# Designing a nanobody against a UBX domain-containing protein

How can a binder grip a surface that mixes charged and oily side chains? The site on this vertebrate UBX domain-containing protein consisted of strands and loops in which arginines and glutamates lay among phenylalanines and leucines. Covering the nonpolar groups could pay, but burying a charge without a partner would carry a cost.

Target sequence: SQRDAQEKEIAEQAKREQLKQEKQQEKEALMASLAESLPPEPAAEGAEAPVTRLRVRTPQGEFLERRFLVSQPLRALITFVASRGFAQRDFKLLTTFPRRDLSVLDPDKSFEELKLFPQETLFLEARN

Starting nanobody: QVQLQESGGGLVQPGGSLRLSCAASGSTSGIYVLGWYRQAPGKQREQVATIRNDGSTYYADSVKGRFTISRDNAKNTVYLQMNSLKPEDTAVYYCNALYFGGSGFLKDSWGQGTQVTVSS

Predicted complex (target, then binder):
Amino acid sequence: SQRDAQEKEIAEQAKREQLKQEKQQEKEALMASLAESLPPEPAAEGAEAPVTRLRVRTPQGEFLERRFLVSQPLRALITFVASRGFAQRDFKLLTTFPRRDLSVLDPDKSFEELKLFPQETLFLEARN
Amino acid sequence: QVQLQESGGGLVQPGGSLRLSCAASGSTSGIYVLGWYRQAPGKQREQVATIRNDGSTYYADSVKGRFTISRDNAKNTVYLQMNSLKPEDTAVYYCNALYFGGSGFLKDSWGQGTQVTVSS
């Protein structure tokens, strides 16, 4: 009957909305977990080891900025930008000179090895 | 330091065209990227199109095939040709320059914005 068809459509729409909300909650939980996994941010002054200040330009035209020890691995930066909603599967992370896609490099290399110090500006670019 | 001034915005019917201009002045030799962003009411600002100093371009998927970014280095001016305009293109369009400010950082400058309204 027409009434049964309408009830089925409403139930399907409600199910889709529930799945959408569940997916968003899972994304937010992952971002929070990634943020908690970051090493402590070193102090701007008086750090006991050399520090790099990294800025990441977002597609919205904002800057994400965080300090890291130069001995820390690239994975820490990848984790940082992912914790802000820029997952590596969705975004490339690029340097300026030379222009390199950091997401194809070994994430266990340090910022010192990659010459990303004492400060650097990087770009997020959506993958095609 | 770089100063930017946009022009060319206005009211246009769906399917129409507009050409935005952004004149850069000041220390323009260090400009690395010029581009356009837009922000509709209640939405986050989004990148529309950029052009780098090597001439390479980027376009958001929502504007590919309809918008073209170009620049005239002699005039220090970047243009956005907007064709086949849709109501969802309605926004304030901002010019942005990323330029070398020393110390391994790029700095940016923003224009004040120009309103584009696509409405019947």
């Amino acid at each position: 009957s027409q009434r049964d068809a309408q009830e089925k459509e409403i139930a399907e729409q409600a199910k889709r909305e529930q799945l959408k909300q569940e997916k968003q909650q899972e994304k937010e939980a992952l971002m929070a977990s990634l943020a908690e996994s970051l090493p402590p941010e070193p102090a701007a002054e008086g750090a006991e080891a050399p520090v790099t200040r990294l800025r990441v330009r977002t597609p919205q035209g904002e800057f994400l900025e965080r300090r890291f020890l130069v001995s820390q691995p690239l994975r820490a930066l990848i984790t940082f930008v992912a914790s802000r909603g820029f997952a590596q599967r969705d975004f490339k992370l690029l340097t300026t000179f030379p222009r390199r896609d950091l997401s194809v490099l070994d994430p266990d290399k340090s910022f010192e090895e990659l010459k990303l110090f004492p400060q650097e500006t990087l770009f997020l670019e959506a993958r095609n | 330091q770089v100063q930017l001034q946009e022009s060319g915005g206005g009211l246009v019917q769906p399917g129409g065209s507009l050409r935005l201009s952004c004149a850069a002045s000041g220390s323009t030799s260090g400009i690395y990227v010029l581009g356009w962003y837009r922000q509709a009411p209640g939405k986050q600002r989004e990148q529309v199109a950029t052009i780098r100093n090597d001439g390479s371009t980027y376009y958001a998927d929502s504007v590919k095939g309809r918008f073209t970014i170009s620049r005239d280095n002699a005039k220090n001016t970047v243009y956005l040709q907007m064709n086949s305009l849709k109501p969802e293109d309605t926004a304030v369009y901002y010019c942005n320059a990323l330029y070398f400010g020393g110390s391994g950082f790029l700095k940016d400058s923003w224009g004040q914005g120009t309103q584009v309204t696509v409405s019947s």

All structures and binding changes here were computed, and none was observed experimentally. Numbering is sequential along each chain and follows no antibody scheme. Each candidate was compared with the parent sequence, meaning the best design up to that point.

## 1. Candidate F100S+S103L

The call for F100S+S103L was that predicted binding fell sharply. Both edits lay in the binder's CDR3 loop, where Phe100 had made no stable contact and Ser103 had shared a backbone hydrogen bond with target Gln119. The candidate had no reliable pose, and the two effects could not be separated.

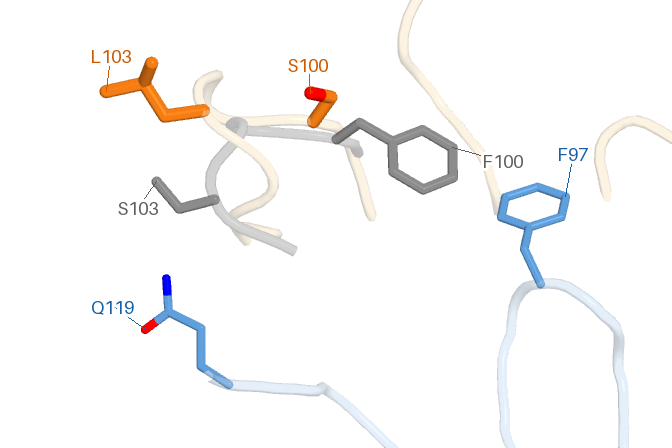
F100S+S103L overlaid on the parent pose near target Phe97 and Gln119, with old side chains gray, new ones orange and target residues blue. Throughout, dashed lines are the polar contacts of just the one model drawn; the discussion ignores those that don't recur across predictions.

## 2. Candidate D108F

The D108F variant probably bound far worse, according to the model. Asp108, in CDR3, had formed a salt bridge with target Arg57. Phenylalanine offered no negative charge for that arginine, which may explain why no convincing pose emerged.

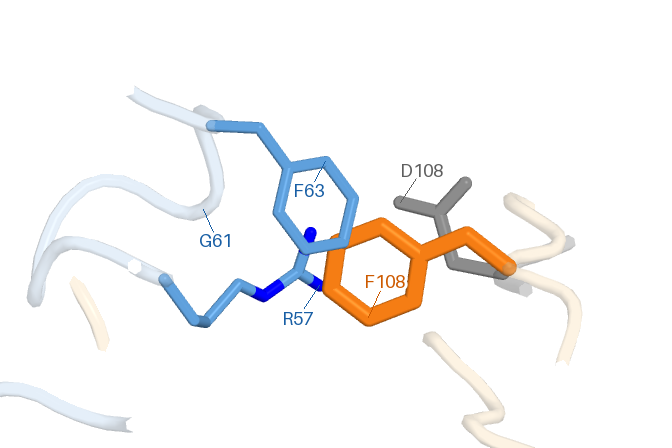
D108F overlaid on the parent pose near target Arg57, Gly61 and Phe63.

## 3. Candidate F105N

In our computational screen, F105N was predicted to weaken binding greatly. The CDR3 ring of Phe105 had rested against target Arg53, Arg55, Gln119 and Glu120, whose side chains carry hydrocarbon stems beneath their polar tips. Small, polar asparagine presumably could not cover that surface, and the pose became uncertain.

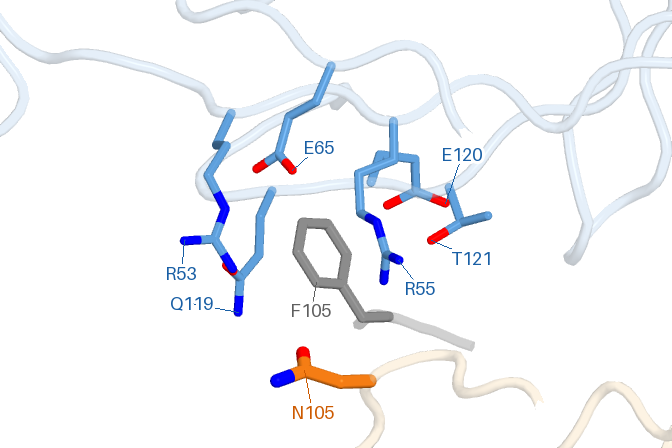
F105N overlaid on the parent pose near target Arg53, Arg55, Gln119 and Glu120.

## 4. Candidate F100L

Owing to F100L, the modelled complex weakened. Binder Phe100 had no lasting target contact to lose, yet leucine left no dependable pose. The contacts did not explain this, although the ring might have helped shape CDR3.

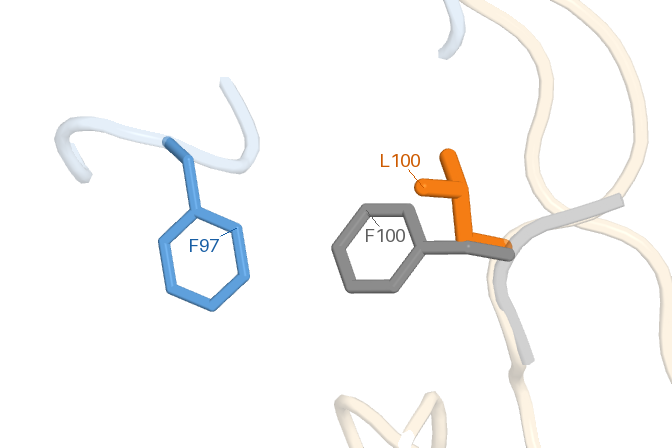
F100L beside target Phe97.

## 5. Candidate R52Y+D108F

The mutant R52Y+D108F was classified as strongly affinity-reducing in the prediction. Arg52, in CDR2, had lain against target Arg99, bringing two positive charges together. Tyrosine removed that pairing, but the salt bridge to target Arg57 went too, and no clear pose remained. Since D108F alone had fared very poorly, little could be learned about tyrosine.

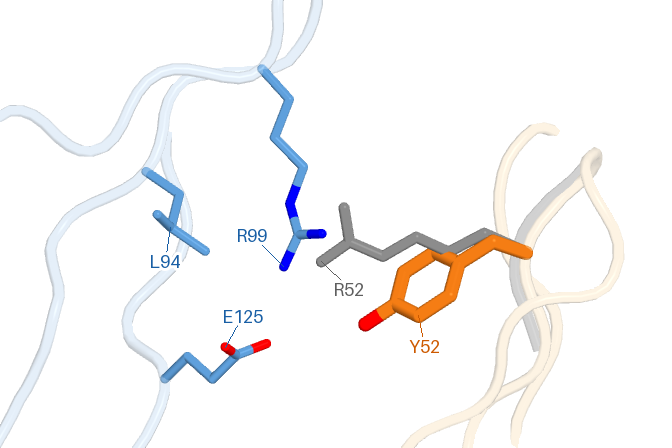
R52Y overlaid on the parent pose near target Leu94, Arg99 and Glu125.

## 6. Candidate G104L+D108L

It seemed that G104L+D108L, placed in the parent sequence, was highly unfavorable to predicted binding. Gly104, in CDR3, had only grazed target Gln119, while Asp108 had paired with target Arg57. The model could not settle on a pose. Losing the salt bridge was a plausible cause, though Leu104 might have contributed.

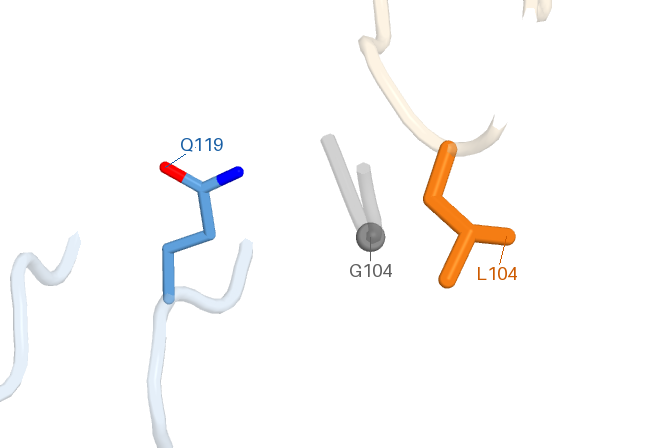
G104L overlaid on the parent pose near target Gln119.

## 7. Candidate R52L

For R52L, the call was that predicted binding went down. Leucine removed the binder's positive charge beside target Arg99, yet gave no trustworthy pose. Relieving repulsion was apparently insufficient, perhaps because the long arginine had also supplied useful packing.

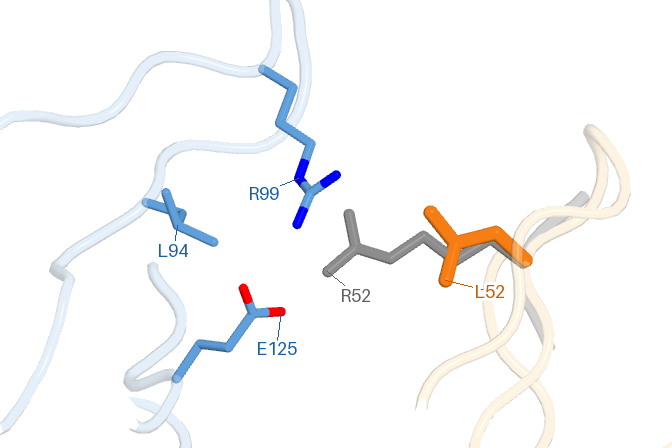
R52L near target Leu94, Arg99 and Glu125.

## 8. Candidate Y32Q+G104R

The Y32Q+G104R variant probably bound better, by the model's estimate. In CDR1, Tyr32 had leaned on target Thr96 and Phe97, whereas Gln32 merely brushed Thr96. Arg104 reached lightly to target Phe117, Pro118 and Gln119, and binder Arg52 gained a hydrogen bond to the backbone of target Thr96. That bond may have helped, but neither edit could be credited alone. Both entered the parent sequence.

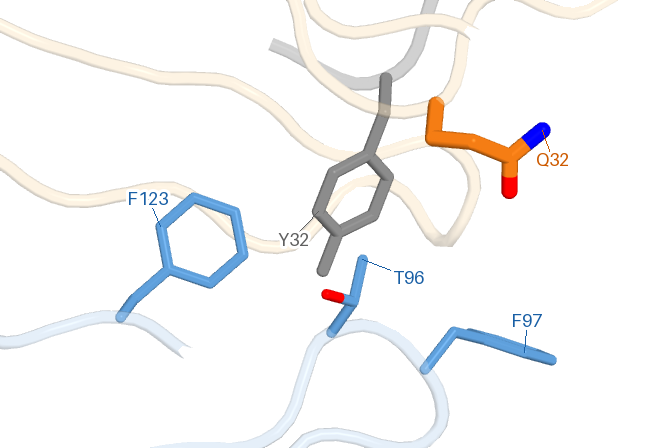
Y32Q near target Thr96, Phe97 and Phe123.

## 9. Candidate L106F+K107D

The screen predicted that L106F+K107D would weaken binding. In CDR3, Phe106 kept leucine's backbone hydrogen bonds to target Arg55 and Thr121 but traded packing on Thr96 for Phe97. Asp107 formed a salt bridge with target Arg55, where lysine had made no stable contact.

Binder Arg104 also gained contacts, but Arg52 lost its bond to target Thr96, and Tyr58 and Phe105 lost packing on target Glu125 and Glu120, respectively. The new salt bridge apparently did not repay the rearrangement.

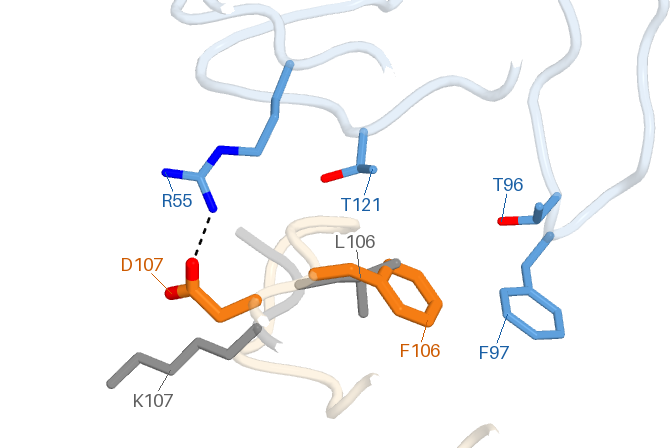
L106F+K107D near target Arg55, Thr96, Phe97 and Thr121.

## 10. Candidate R52W

With R52W, the modelled complex strengthened. Tryptophan gave up arginine's hydrogen bond to target Thr96, removed the like-charge pairing with Arg99, and spread across Leu94, Thr96, Arg99 and Phe123. Binder Gln47, Ser56 and Leu98 gained packing on target Phe123, Arg99 and Phe63, respectively. Since leucine had fared worse in an earlier parent, the broad ring probably mattered beyond removing the charge. This edit was carried forward.

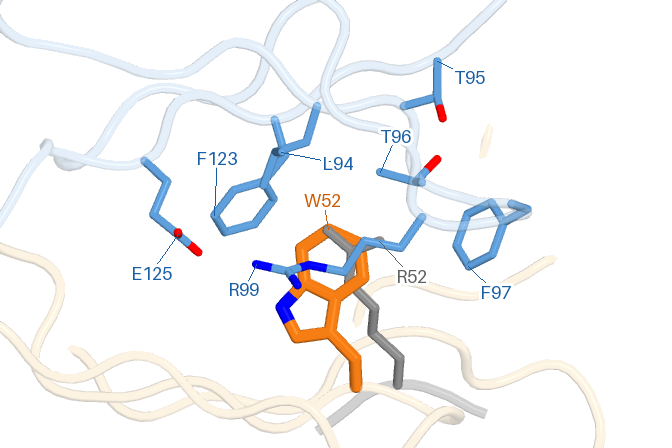
R52W near target Leu94, Thr96, Arg99 and Phe123.

## 11. Candidate R104I

The mutant R104I was classed as affinity-reducing by the model. Isoleucine lay against target Gln119 as arginine had, while binder Leu98 lost its contact with target Phe63. The local contacts explained little, though a positive charge might have suited the neighborhood of target Glu120.

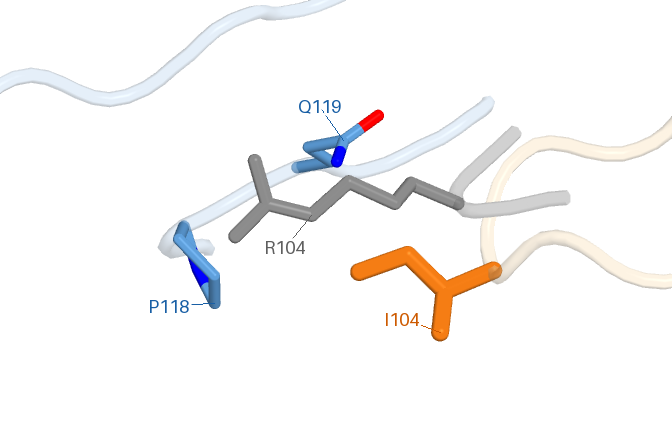
R104I beside target Pro118 and Gln119.

## 12. Candidate F105W+D108W

F105W+D108W appeared very unfavorable to computed binding in the parent sequence. It enlarged the ring lying against target Arg53 and Arg55 and replaced the aspartate that had paired with Arg57 and touched Phe63. No credible pose resulted. The missing charge could have been enough, so the merit of Trp105 remained unknown.

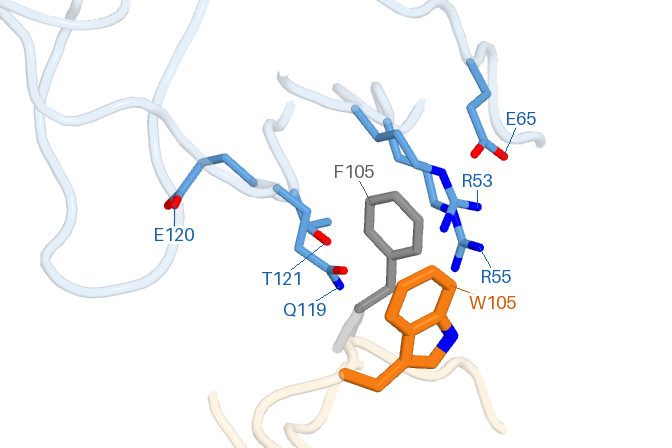
F105W overlaid on the parent pose near target Arg53, Arg55, Gln119 and Glu120.

## 13. Candidate V33T+D54L

The call for V33T+D54L was a steep drop in predicted binding. Val33 in CDR1 and Asp54 in CDR2 had just touched target Phe123 and Arg99, respectively, and neither replacement held a contact. Binder Tyr37 lost a hydrogen bond to target Arg57, Gln47 left Phe123, and Trp52 left Leu94. Added polarity beside a ring, or a lost negative charge near an arginine, could each have unsettled the interface.

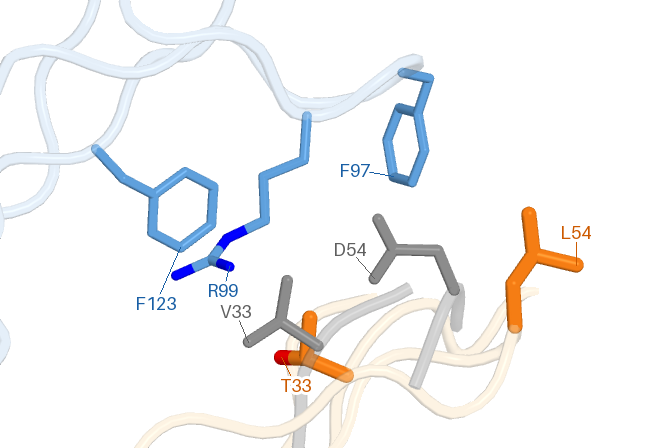
V33T+D54L near target Phe97, Arg99 and Phe123.

## 14. Candidate F105N+L106F

The F105N+L106F variant was expected to bind far worse. It removed the ring covering target Arg53 and Arg55 and enlarged the neighbor that had rested on Thr96 and Thr121. The pose was unresolved. F105N alone had been very damaging earlier, so Phe106 did not need to be blamed, but it offered no rescue.

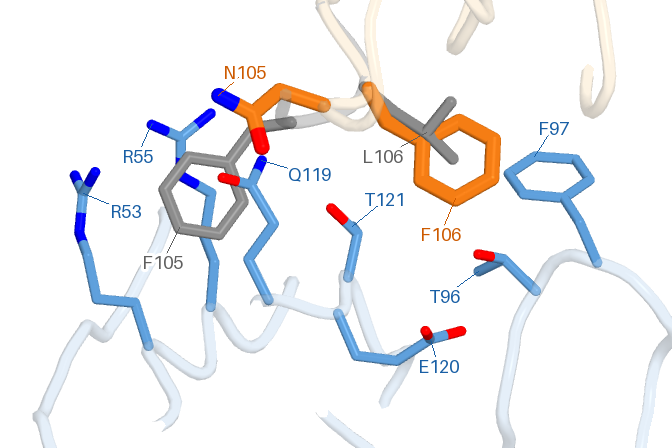
F105N+L106F overlaid on the parent pose near target Arg53, Arg55, Thr96 and Thr121.

## 15. Candidate D108R

In the screen, D108R was predicted to weaken binding. The binder adopted a different pose, with Arg108 hydrogen-bonded to target Ser33 and salt-bridged to Glu36. Reversing the charge would have set arginine against target Arg57, so the new contacts probably reflected displacement from the original arrangement.

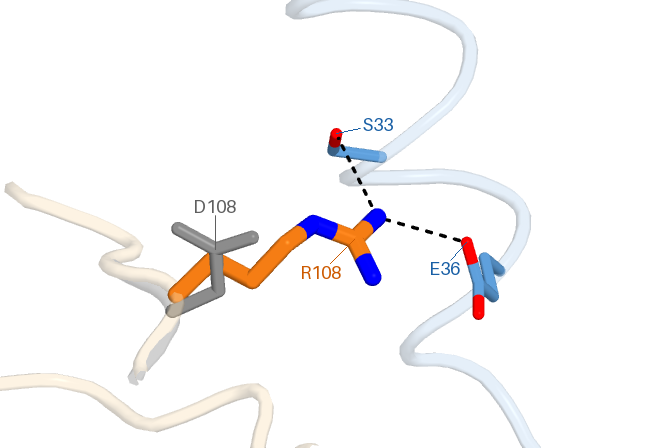
D108R near target Ser33 and Glu36, with the parent binder overlaid on the candidate's pose.

## 16. Candidate T50I

Owing to T50I, the complex grew stronger in the model. In CDR2, threonine had scarcely reached target Phe123, whereas isoleucine packed against it. Binder Val33 also settled on that ring and Trp52 gained a hydrogen bond to target Glu125, although Tyr37 lost its bond to target Arg57. Replacing a hydroxyl with more hydrocarbon likely suited the aromatic surface. The edit joined the parent sequence.

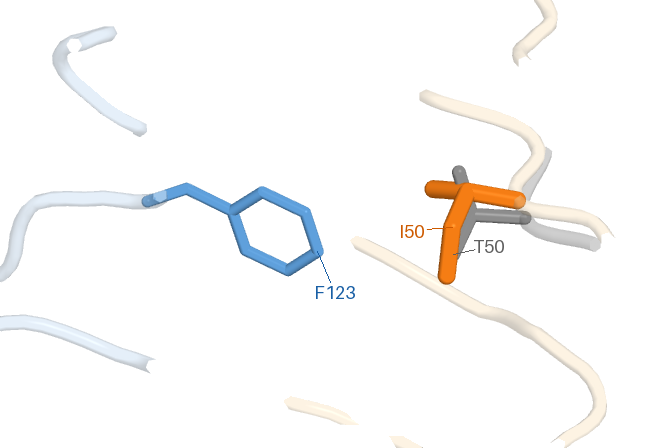
T50I beside target Phe123.

## 17. Candidate F105S

The mutant F105S received a predicted classification of affinity-reducing. Serine hydrogen-bonded to target Arg55 and Thr121 and still touched Gln119, but lost the ring's packing on Arg53, Arg55, Glu65 and Glu120. Farther away, the binder lost the Val33 contact with target Phe123, the Trp52 bond to Glu125 and the Tyr58 contact with Ala126. As with asparagine, a small polar group seemed a poor substitute for broad coverage.

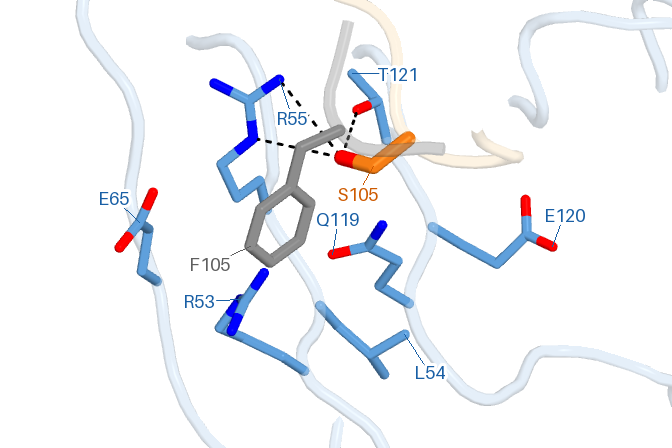
F105S near target Arg53, Arg55, Glu65, Gln119, Glu120 and Thr121.

## What the target asked of a binder

The best design was candidate 16, carrying Y32Q+T50I+R52W+G104R. It had a confidently modelled interface and was predicted to bind far better than the starting nanobody.

Final sequence: QVQLQESGGGLVQPGGSLRLSCAASGSTSGIQVLGWYRQAPGKQREQVAIIWNDGSTYYADSVKGRFTISRDNAKNTVYLQMNSLKPEDTAVYYCNALYFGGSRFLKDSWGQGTQVTVSS

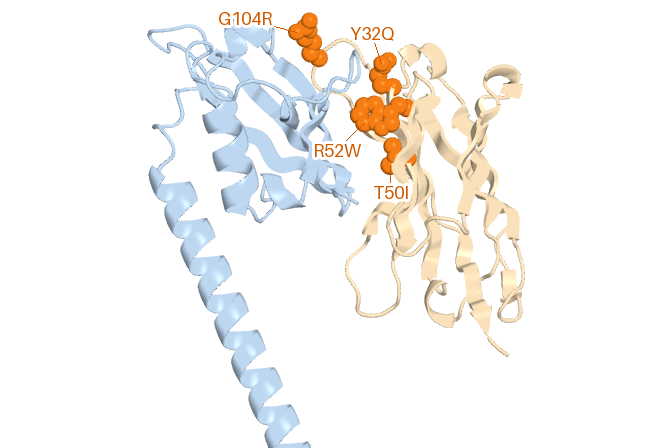
The final complex, with the target pale blue, the binder pale orange and side chains that differ from the start as orange spheres.

In CDR3, the predictions favored a negative charge at position 108 for target Arg57 and a phenylalanine at 105 across the stems of target Arg53, Arg55, Glu65, Gln119 and Glu120. Binder Leu106 held target Arg55 and Thr121 through backbone hydrogen bonds. Arginine was preferred to isoleucine at 104, and in the final model it formed a salt bridge with target Glu120.

Around target Phe123, the predictions favored nonpolar cover from binder Ile50 and Trp52, joined by Val33 and Leu98. The broad ring at 52 also reached target Leu94, Thr96 and Arg99. Framework residues contacted target Pro59, Gln60 and Gly61, but were never edited, and Gln32 was never tested alone.

The predictions argued against removing or reversing the charge at binder position 108, placing small polar residues at 105, using leucine at 52, or replacing Phe100 despite its lack of stable contacts. They did not reward new polar contacts that came at the expense of established packing.